Tuning a nanobody against a tail assembly chaperone

The target is a tail assembly chaperone, or possibly one domain of it: MEIELNINGEIKKFTRTKPLSLADTLLALELQLKQQKRAEKESETAKDLKDNLSDICEFLSKFFDNQFSLKEAYEGLDPKSIATVNRFVEQALGGEDENL

The starting binder is a 125-residue nanobody: QVQLQESGGGLVQAGGSLRLSCTTSGFNIRFYPLSWFRQAPGEEREFVGEIRSLVDSTRYADSVKGRFTISRDNAKNTFYLQMNSLKTEDTAVYYCARAIPGLGGKPVPENYGPWGQGTQVTVSS

Structure prediction before any mutation:
């Protein structure tokens, strides 16, 4: 699994090679629980939007073994890559059975 | 392949009850928020209720609180919408959906998918 980040104007590629484990499942579940709790509020603040993006970037950093920081993820991830983030979360949760 | 299929819709008199089922495959339903939406003719899909991942806590739209209950049966890969004290304004096509992984925010259709094909519920007076 790979991700590209723009770090100081340069596109850098990071690769995760270790097998998925329950530790990854826990990271994804923690992200989802924070998002669900935040979504119960009647109105969203600017702080809520920032906290959600920060939580996503923290997940990415930990999922890739801290090869990049939360700040590097936040500043370097192309907004069009959100579907890639969703795919990583889904894989951590057990993924789809694509090989049957 | 992630799939969802609604069933259990039909015609019921006001004040009656109906139970909808959403049968799923291709994912572990315990790990995802699972939602029911509904759509009346000419309207956008409206949030009905949602059951959280793992902990089975639920939330509901104000219009259905106290009347509708969501539950899940992980062994059957199925979750349910129990609808009691039905009103004519509950008439709609009901859809089940899985939350898109890693999307936060309000319970709006854009944060969910894939969807089931829908089941019609008609409440007559």

The site is mostly helical. On the target, Leu29, Val89 and Leu93 offer a hydrophobic surface, Gln32, Gln35 and Gln36 offer hydrogen bonds, and Glu40 and Glu90 form salt bridges with the nanobody's Arg52 and Arg98, respectively. Residues are numbered sequentially along each chain, without an antibody numbering scheme.

Every structure and outcome here is a computer prediction, and binding has not been measured. Each mutant is built from and compared with the parent, meaning the best design so far.

1. What does S57H do in CDR2? Result: the predicted effect is about neutral, and the parent stays. Neither serine nor histidine makes a lasting contact with the target, so there seems little to gain or lose in this parent.

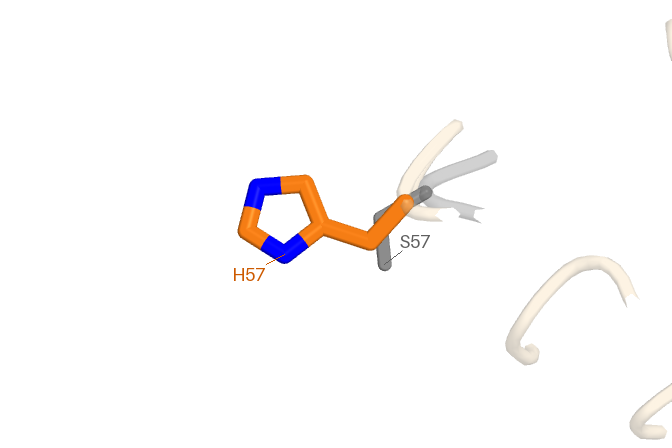
S57H, with the old side chain in gray and the new in orange; target residues, blue in the close-ups, are too distant to appear here. The close-ups each come from a single predicted structure, whose polar contacts are dashed; a bond that most other predictions lack is treated as absent in the text.

2. How do R59W in CDR2 and K106F in CDR3 fare together? Result: the pair is disfavored by the calculation. In the parent, Arg59 grazes target Ala39 and Glu40, and Lys106 grazes Ala39. The mutant cannot be placed reliably on the target. Trading positive charges for aromatic rings may be a poor match for this acidic stretch, but neither mutation can be blamed alone.

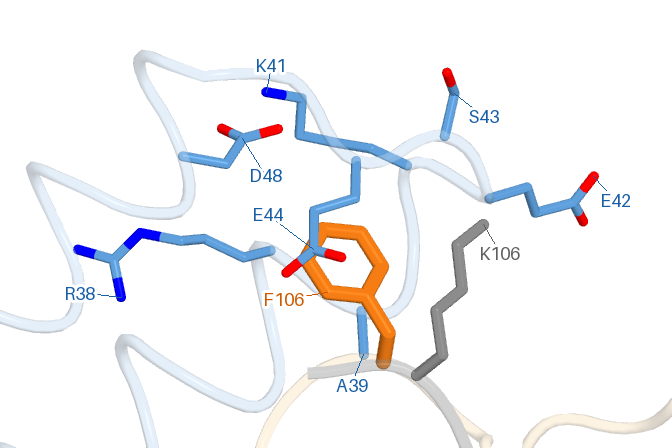
K106F beside target residues Arg38, Ala39 and Lys41 through Glu44.

3. What about F27Q in CDR1? Result: a predicted loss. The binder's Phe27 only brushes target Gly95, and the mutant's position on the target is uncertain, so the contacts do not explain it. The ring may help support CDR1 itself.

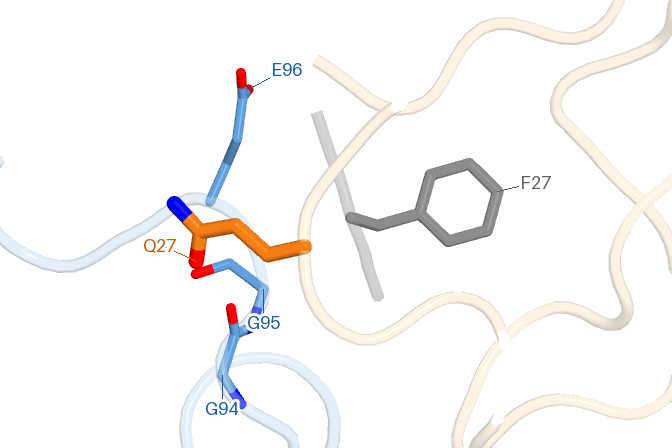
F27Q near target Gly94, Gly95 and Glu96.

4. Does it matter when K106R swaps one positive side chain for another? Result: a large predicted gain, and this mutant becomes the parent. Where lysine hardly reaches target Ala39, arginine hydrogen bonds to the backbone of target Glu42 and rests against Glu44. Its broad guanidinium group, rich in hydrogen bond donors, probably suits this acidic loop. Elsewhere, binder Arg52 now packs against target Glu40, and the backbones of binder Pro101 and Gly102 gain hydrogen bonds to target Asn86 and Gln32.

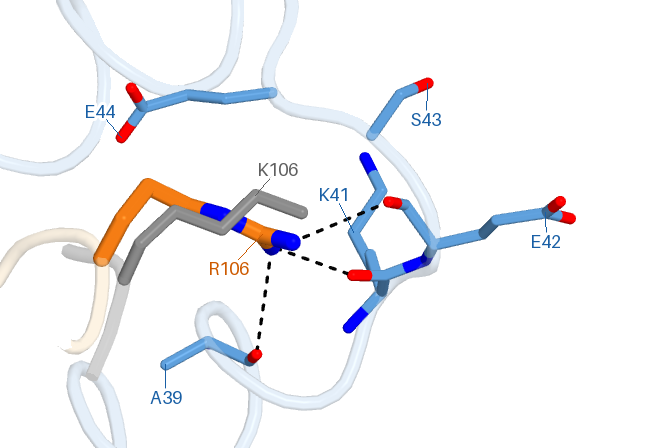
K106R with target Ala39 and the loop from Lys41 to Glu44.

5. What happens with R52Y in CDR2 and G104R in CDR3? Result: the predicted effect is strongly negative. Tyr52 lies against target Leu33, giving up arginine's packing on Gln36 and Glu40 and its salt bridge to Glu40. Binder Pro33 and Ser53 also lose their hold on Gln36. Arg104, like the glycine it replaces, only skims the target. The disruption around Gln36 and Glu40 is a plausible cause, though either mutation could contribute.

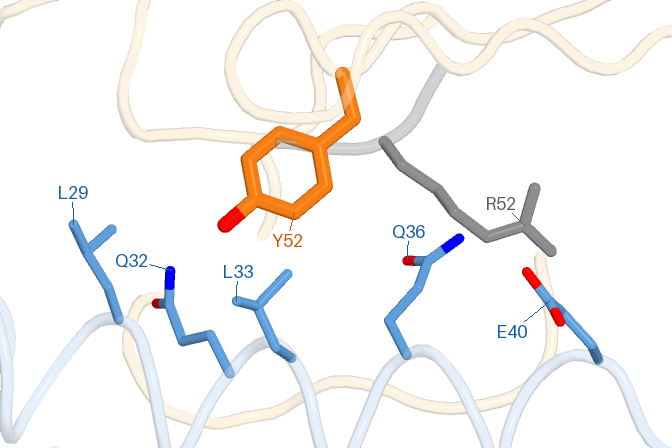
R52Y among target Leu29, Gln32, Leu33, Gln36 and Glu40.

6. How does F31R in CDR1 combine with S57H? Result: the mutant underperforms in silico. Arg31 keeps phenylalanine's contacts with target Thr25, Leu29, Gln32 and Leu93 and adds a hydrogen bond to the Leu93 backbone, while His57 finds no stable partner. The cost may lie elsewhere, as binder Arg52, Ser53 and Ile100 lose contacts with target Glu40, Gln36 and Asn86, respectively.

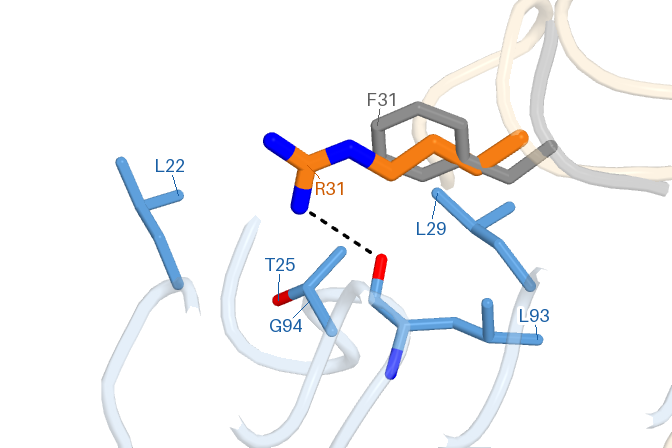
F31R facing target Thr25, Leu29 and Leu93.

7. And F31R alone? Result: it is disfavored by the calculation. Arg31 again bonds to the backbone of target Leu93, but it no longer packs against Leu29. The backbones of binder Ser53, Pro101 and Gly102 also lose hydrogen bonds to target Gln36, Asn86 and Gln32. In this parent, the aromatic ring seems to seat the nanobody better on the hydrophobic patch.

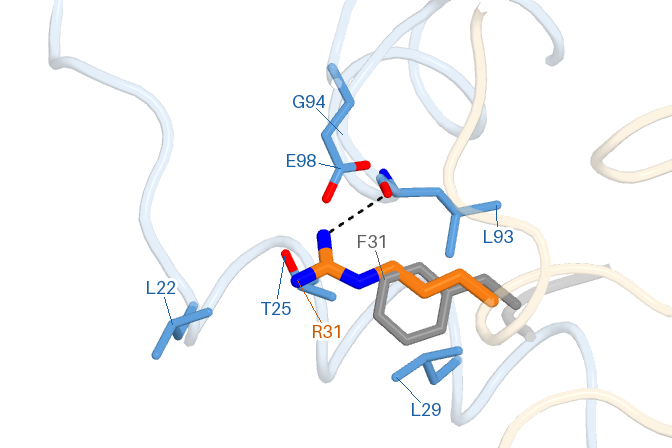
F31R with target Thr25, Leu29, Leu93 and Glu98.

8. What does S57H do alone, now that the parent carries Arg106? Result: it is predicted to be highly damaging. Position 57 has no steady partner before or after, yet binder Arg52 loses its packing on target Glu40, and binder Ile100 and Pro101 lose contacts with target Asn86. The local contacts do not explain these shifts, but a mutation that is neutral in one parent evidently need not be in another.

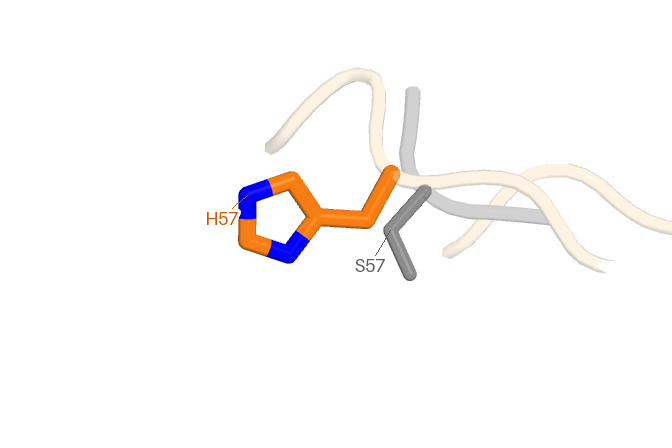
S57H, with no target residue near enough to draw.

9. What comes of making F31R, S53L, S57H and R59Y at once? Result: the combination is predicted to be advantageous, and all four mutations pass into the new parent. Leu53 gives up serine's side-chain hydrogen bond to target Gln36, keeps the backbone one, and nestles against Gln32, Leu33 and Gln36. Tyr59 leans on target Glu40, replacing arginine's bond to the Ala39 backbone. Arg31 loses target Thr25 but holds Leu29 and Leu93 and bonds to the Leu93 backbone, while His57 remains unengaged. Since F31R and S57H each underperform alone, the new packing at 53 and 59 is a likely source of the gain, though no mutant isolates it.

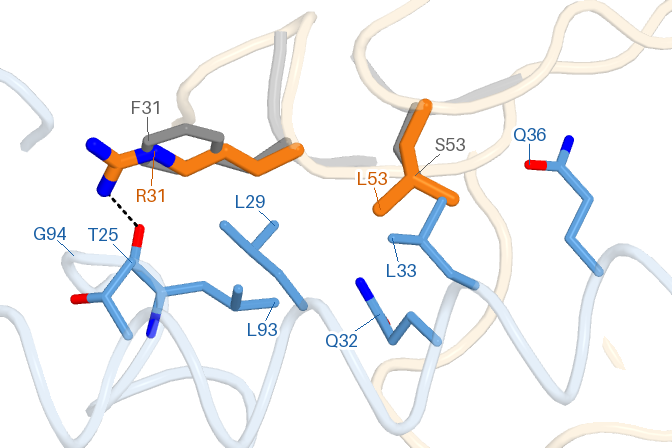
F31R and S53L with target Leu29, Gln32, Leu33, Gln36 and Leu93.

10. How about P33Y, L53R, G102L and G104Y, spread over all three CDRs? Result: a large predicted loss. In the parent, Pro33 and Leu53 press on target Gln36, the Gly102 backbone bonds to target Gln32 and Gln35, and Gly104 sits lightly by Gln35 and Asn52. No dependable complex emerges for the mutant. Every replacement is bulkier, so crowding is a reasonable guess.

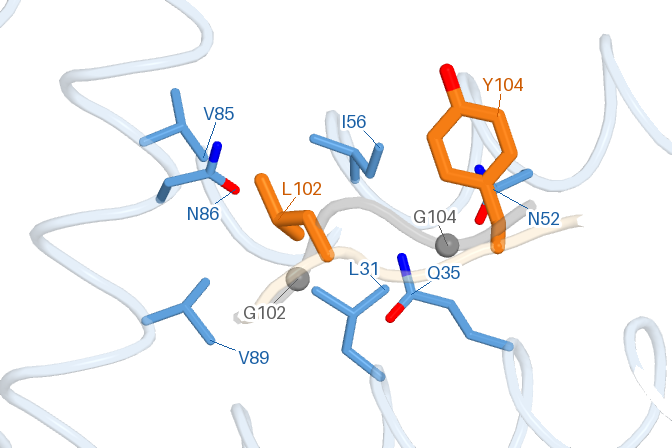
G102L and G104Y near target Leu31, Gln35, Asn52 and Asn86.

11. What follows from G26R in CDR1 with R52G in CDR2? Result: the pair is strongly favored by the calculation and becomes the parent. Gly26 merely brushes the target's acidic tail, whereas Arg26 lies along Glu96, Asp97 and Glu98, forms salt bridges with both glutamates, and pairs backbone to backbone with Asp97 and Leu100. Gly52 surrenders arginine's hydrogen bond to target Gln36 and salt bridge to Glu40. However, binder His57 now packs against Glu40 and hydrogen bonds to it, and binder Leu53 reaches target Leu29. The new grip on the tail and the rearranged CDR2 may both contribute.

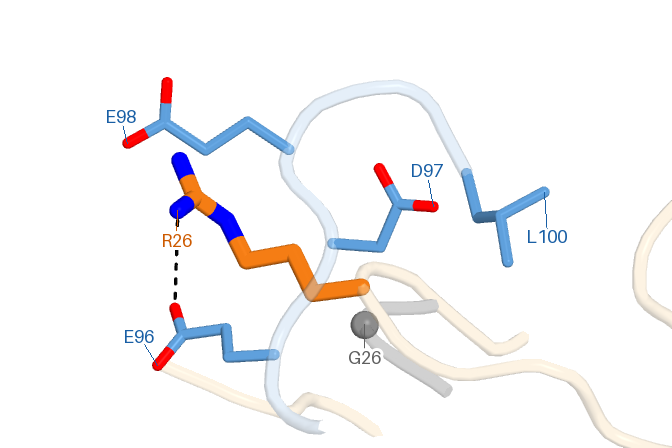
G26R alongside target Glu96, Asp97, Glu98 and Leu100.

12. Where do L103K and R106Y take CDR3? Result: the mutant underperforms badly in silico. The parent's Leu103 bonds through its backbone to target Asn52, and its Arg106 bonds to the backbones of target Ala39, Lys41 and Glu42. The mutant has no trustworthy placement. Tyrosine is unlikely to reproduce arginine's network, although Lys103 may share the blame.

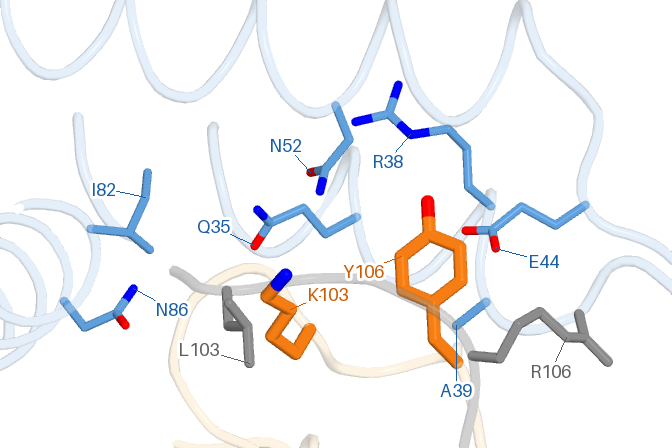
R106Y and L103K overlaid on the parent's pose, with target Ala39, Glu44, Asn52 and Asn86.

13. What is the effect of L53I and G104S? Result: the predicted effect is negative. Ile53 retains packing on target Leu29, Gln32 and Leu33 and the backbone bond to Gln36, but stops packing against Gln36. Ser104 stays as peripheral as glycine, and binder Arg106 loses its bond to target Glu42. Isoleucine's branching may fit the helix less well, or serine may alter the shape of CDR3.

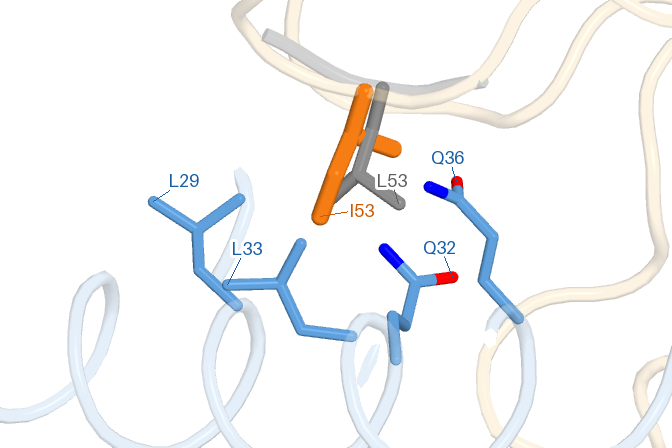
L53I against target Leu29, Gln32, Leu33 and Gln36.

14. How does the parent respond to G52T, H57Q, R98H and I100L? Result: the set is predicted to be severely damaging. Gly52 scarcely meets the target, but the parent's His57 holds target Glu40, its Arg98 pairs with Glu90, and its Ile100 rests on Asn86. The mutant's contacts are too uncertain to read. One suspect is His98, which is short and mostly uncharged and so unlikely to keep the salt bridge.

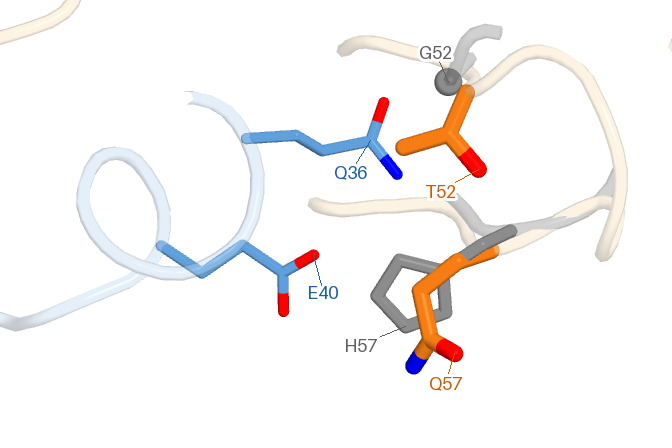
H57Q and G52T overlaid on the parent's pose, with target Gln36 and Glu40.

15. What do L53Q, R98D, I100W and L103R do together? Result: they are heavily disfavored by the calculation. The mutations touch the parent's packing around target Leu33 and Asn86, its salt bridge to Glu90 and its backbone bond to Asn52. No reliable arrangement is found. Binder Asp98 would probably repel Glu90, and Gln53 would make a hydrophobic contact more polar, but the four effects cannot be separated.

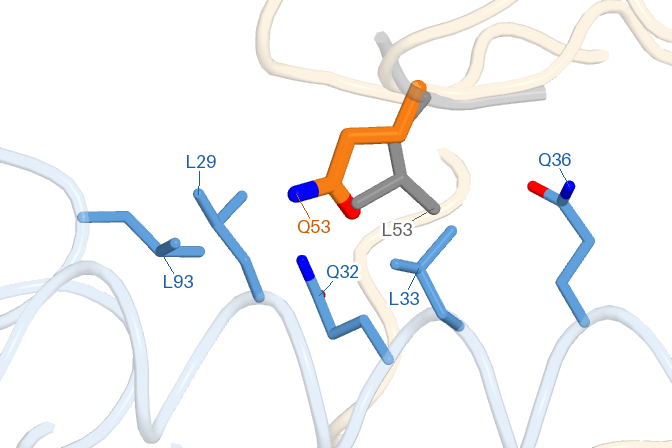
L53Q overlaid on the parent's pose, with target Leu29, Gln32, Leu33 and Gln36.

16. What if R106K restores the original lysine? Result: a predicted loss, so arginine stays. Lys106 still lies against target Glu44 and bonds to the Lys41 backbone, but the bonds to Ala39 and Glu42 disappear. Together with mutant 4, this suggests that arginine's hydrogen bonding matters beyond its charge.

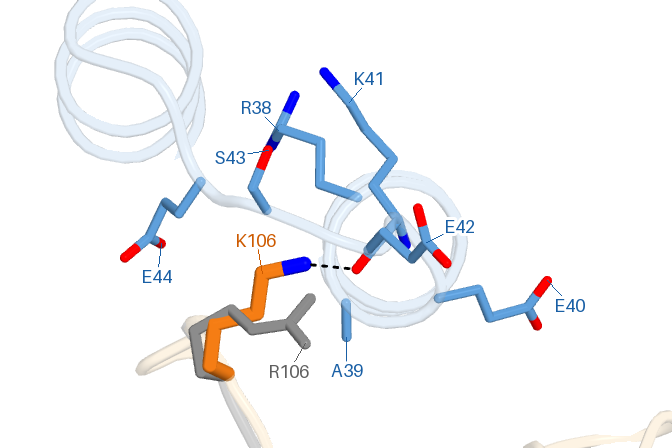
R106K beside target residues Arg38 through Glu44.

The best design is mutant 11, which carries G26R, F31R, R52G, S53L, S57H, R59Y and K106R. It far outperforms the starting nanobody in silico, and its interface is predicted with confidence.

Its sequence is: QVQLQESGGGLVQAGGSLRLSCTTSRFNIRRYPLSWFRQAPGEEREFVGEIGLLVDHTYYADSVKGRFTISRDNAKNTFYLQMNSLKTEDTAVYYCARAIPGLGGRPVPENYGPWGQGTQVTVSS

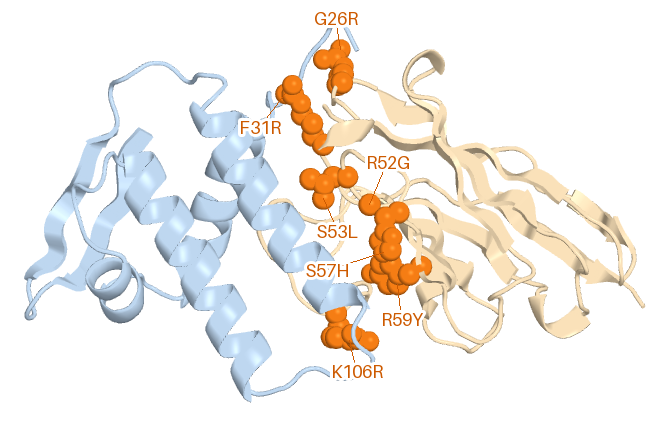
The final complex, with the target in pale blue, the binder in pale orange and the side chains that differ from the start as orange spheres.

So what does this target want? The predictions favor arginines facing its acidic regions: binder Arg26 at the tail around Glu96 and Glu98, Arg98 at Glu90, and Arg106 at the loop from Lys41 to Glu44. The evidence is cleanest at 106, where arginine outperforms lysine in both directions of the swap.

On the target's helices, the favored design packs binder Leu53, Leu54, Tyr32 and Arg31 over the patch formed by Leu29, Leu33 and Leu93. Binder His57 and Tyr59 meet target Glu40, with glycine at binder position 52. Arg31 and His57 are favored only in combination with other mutations. In CDR3, Ile100 and Pro101 pack around target Asn86, Val89 and Glu90, while the backbone from 101 to 103 bonds to target Asn86, Gln32, Gln35 and Asn52.

The predictions disfavor glutamine in place of binder Phe27. They also go against mutants that put an aromatic ring at 106, replace Leu53 with isoleucine or a polar residue, remove Arg98, or enlarge Gly102 or Gly104, although each of those warnings rests on mutations made in combination.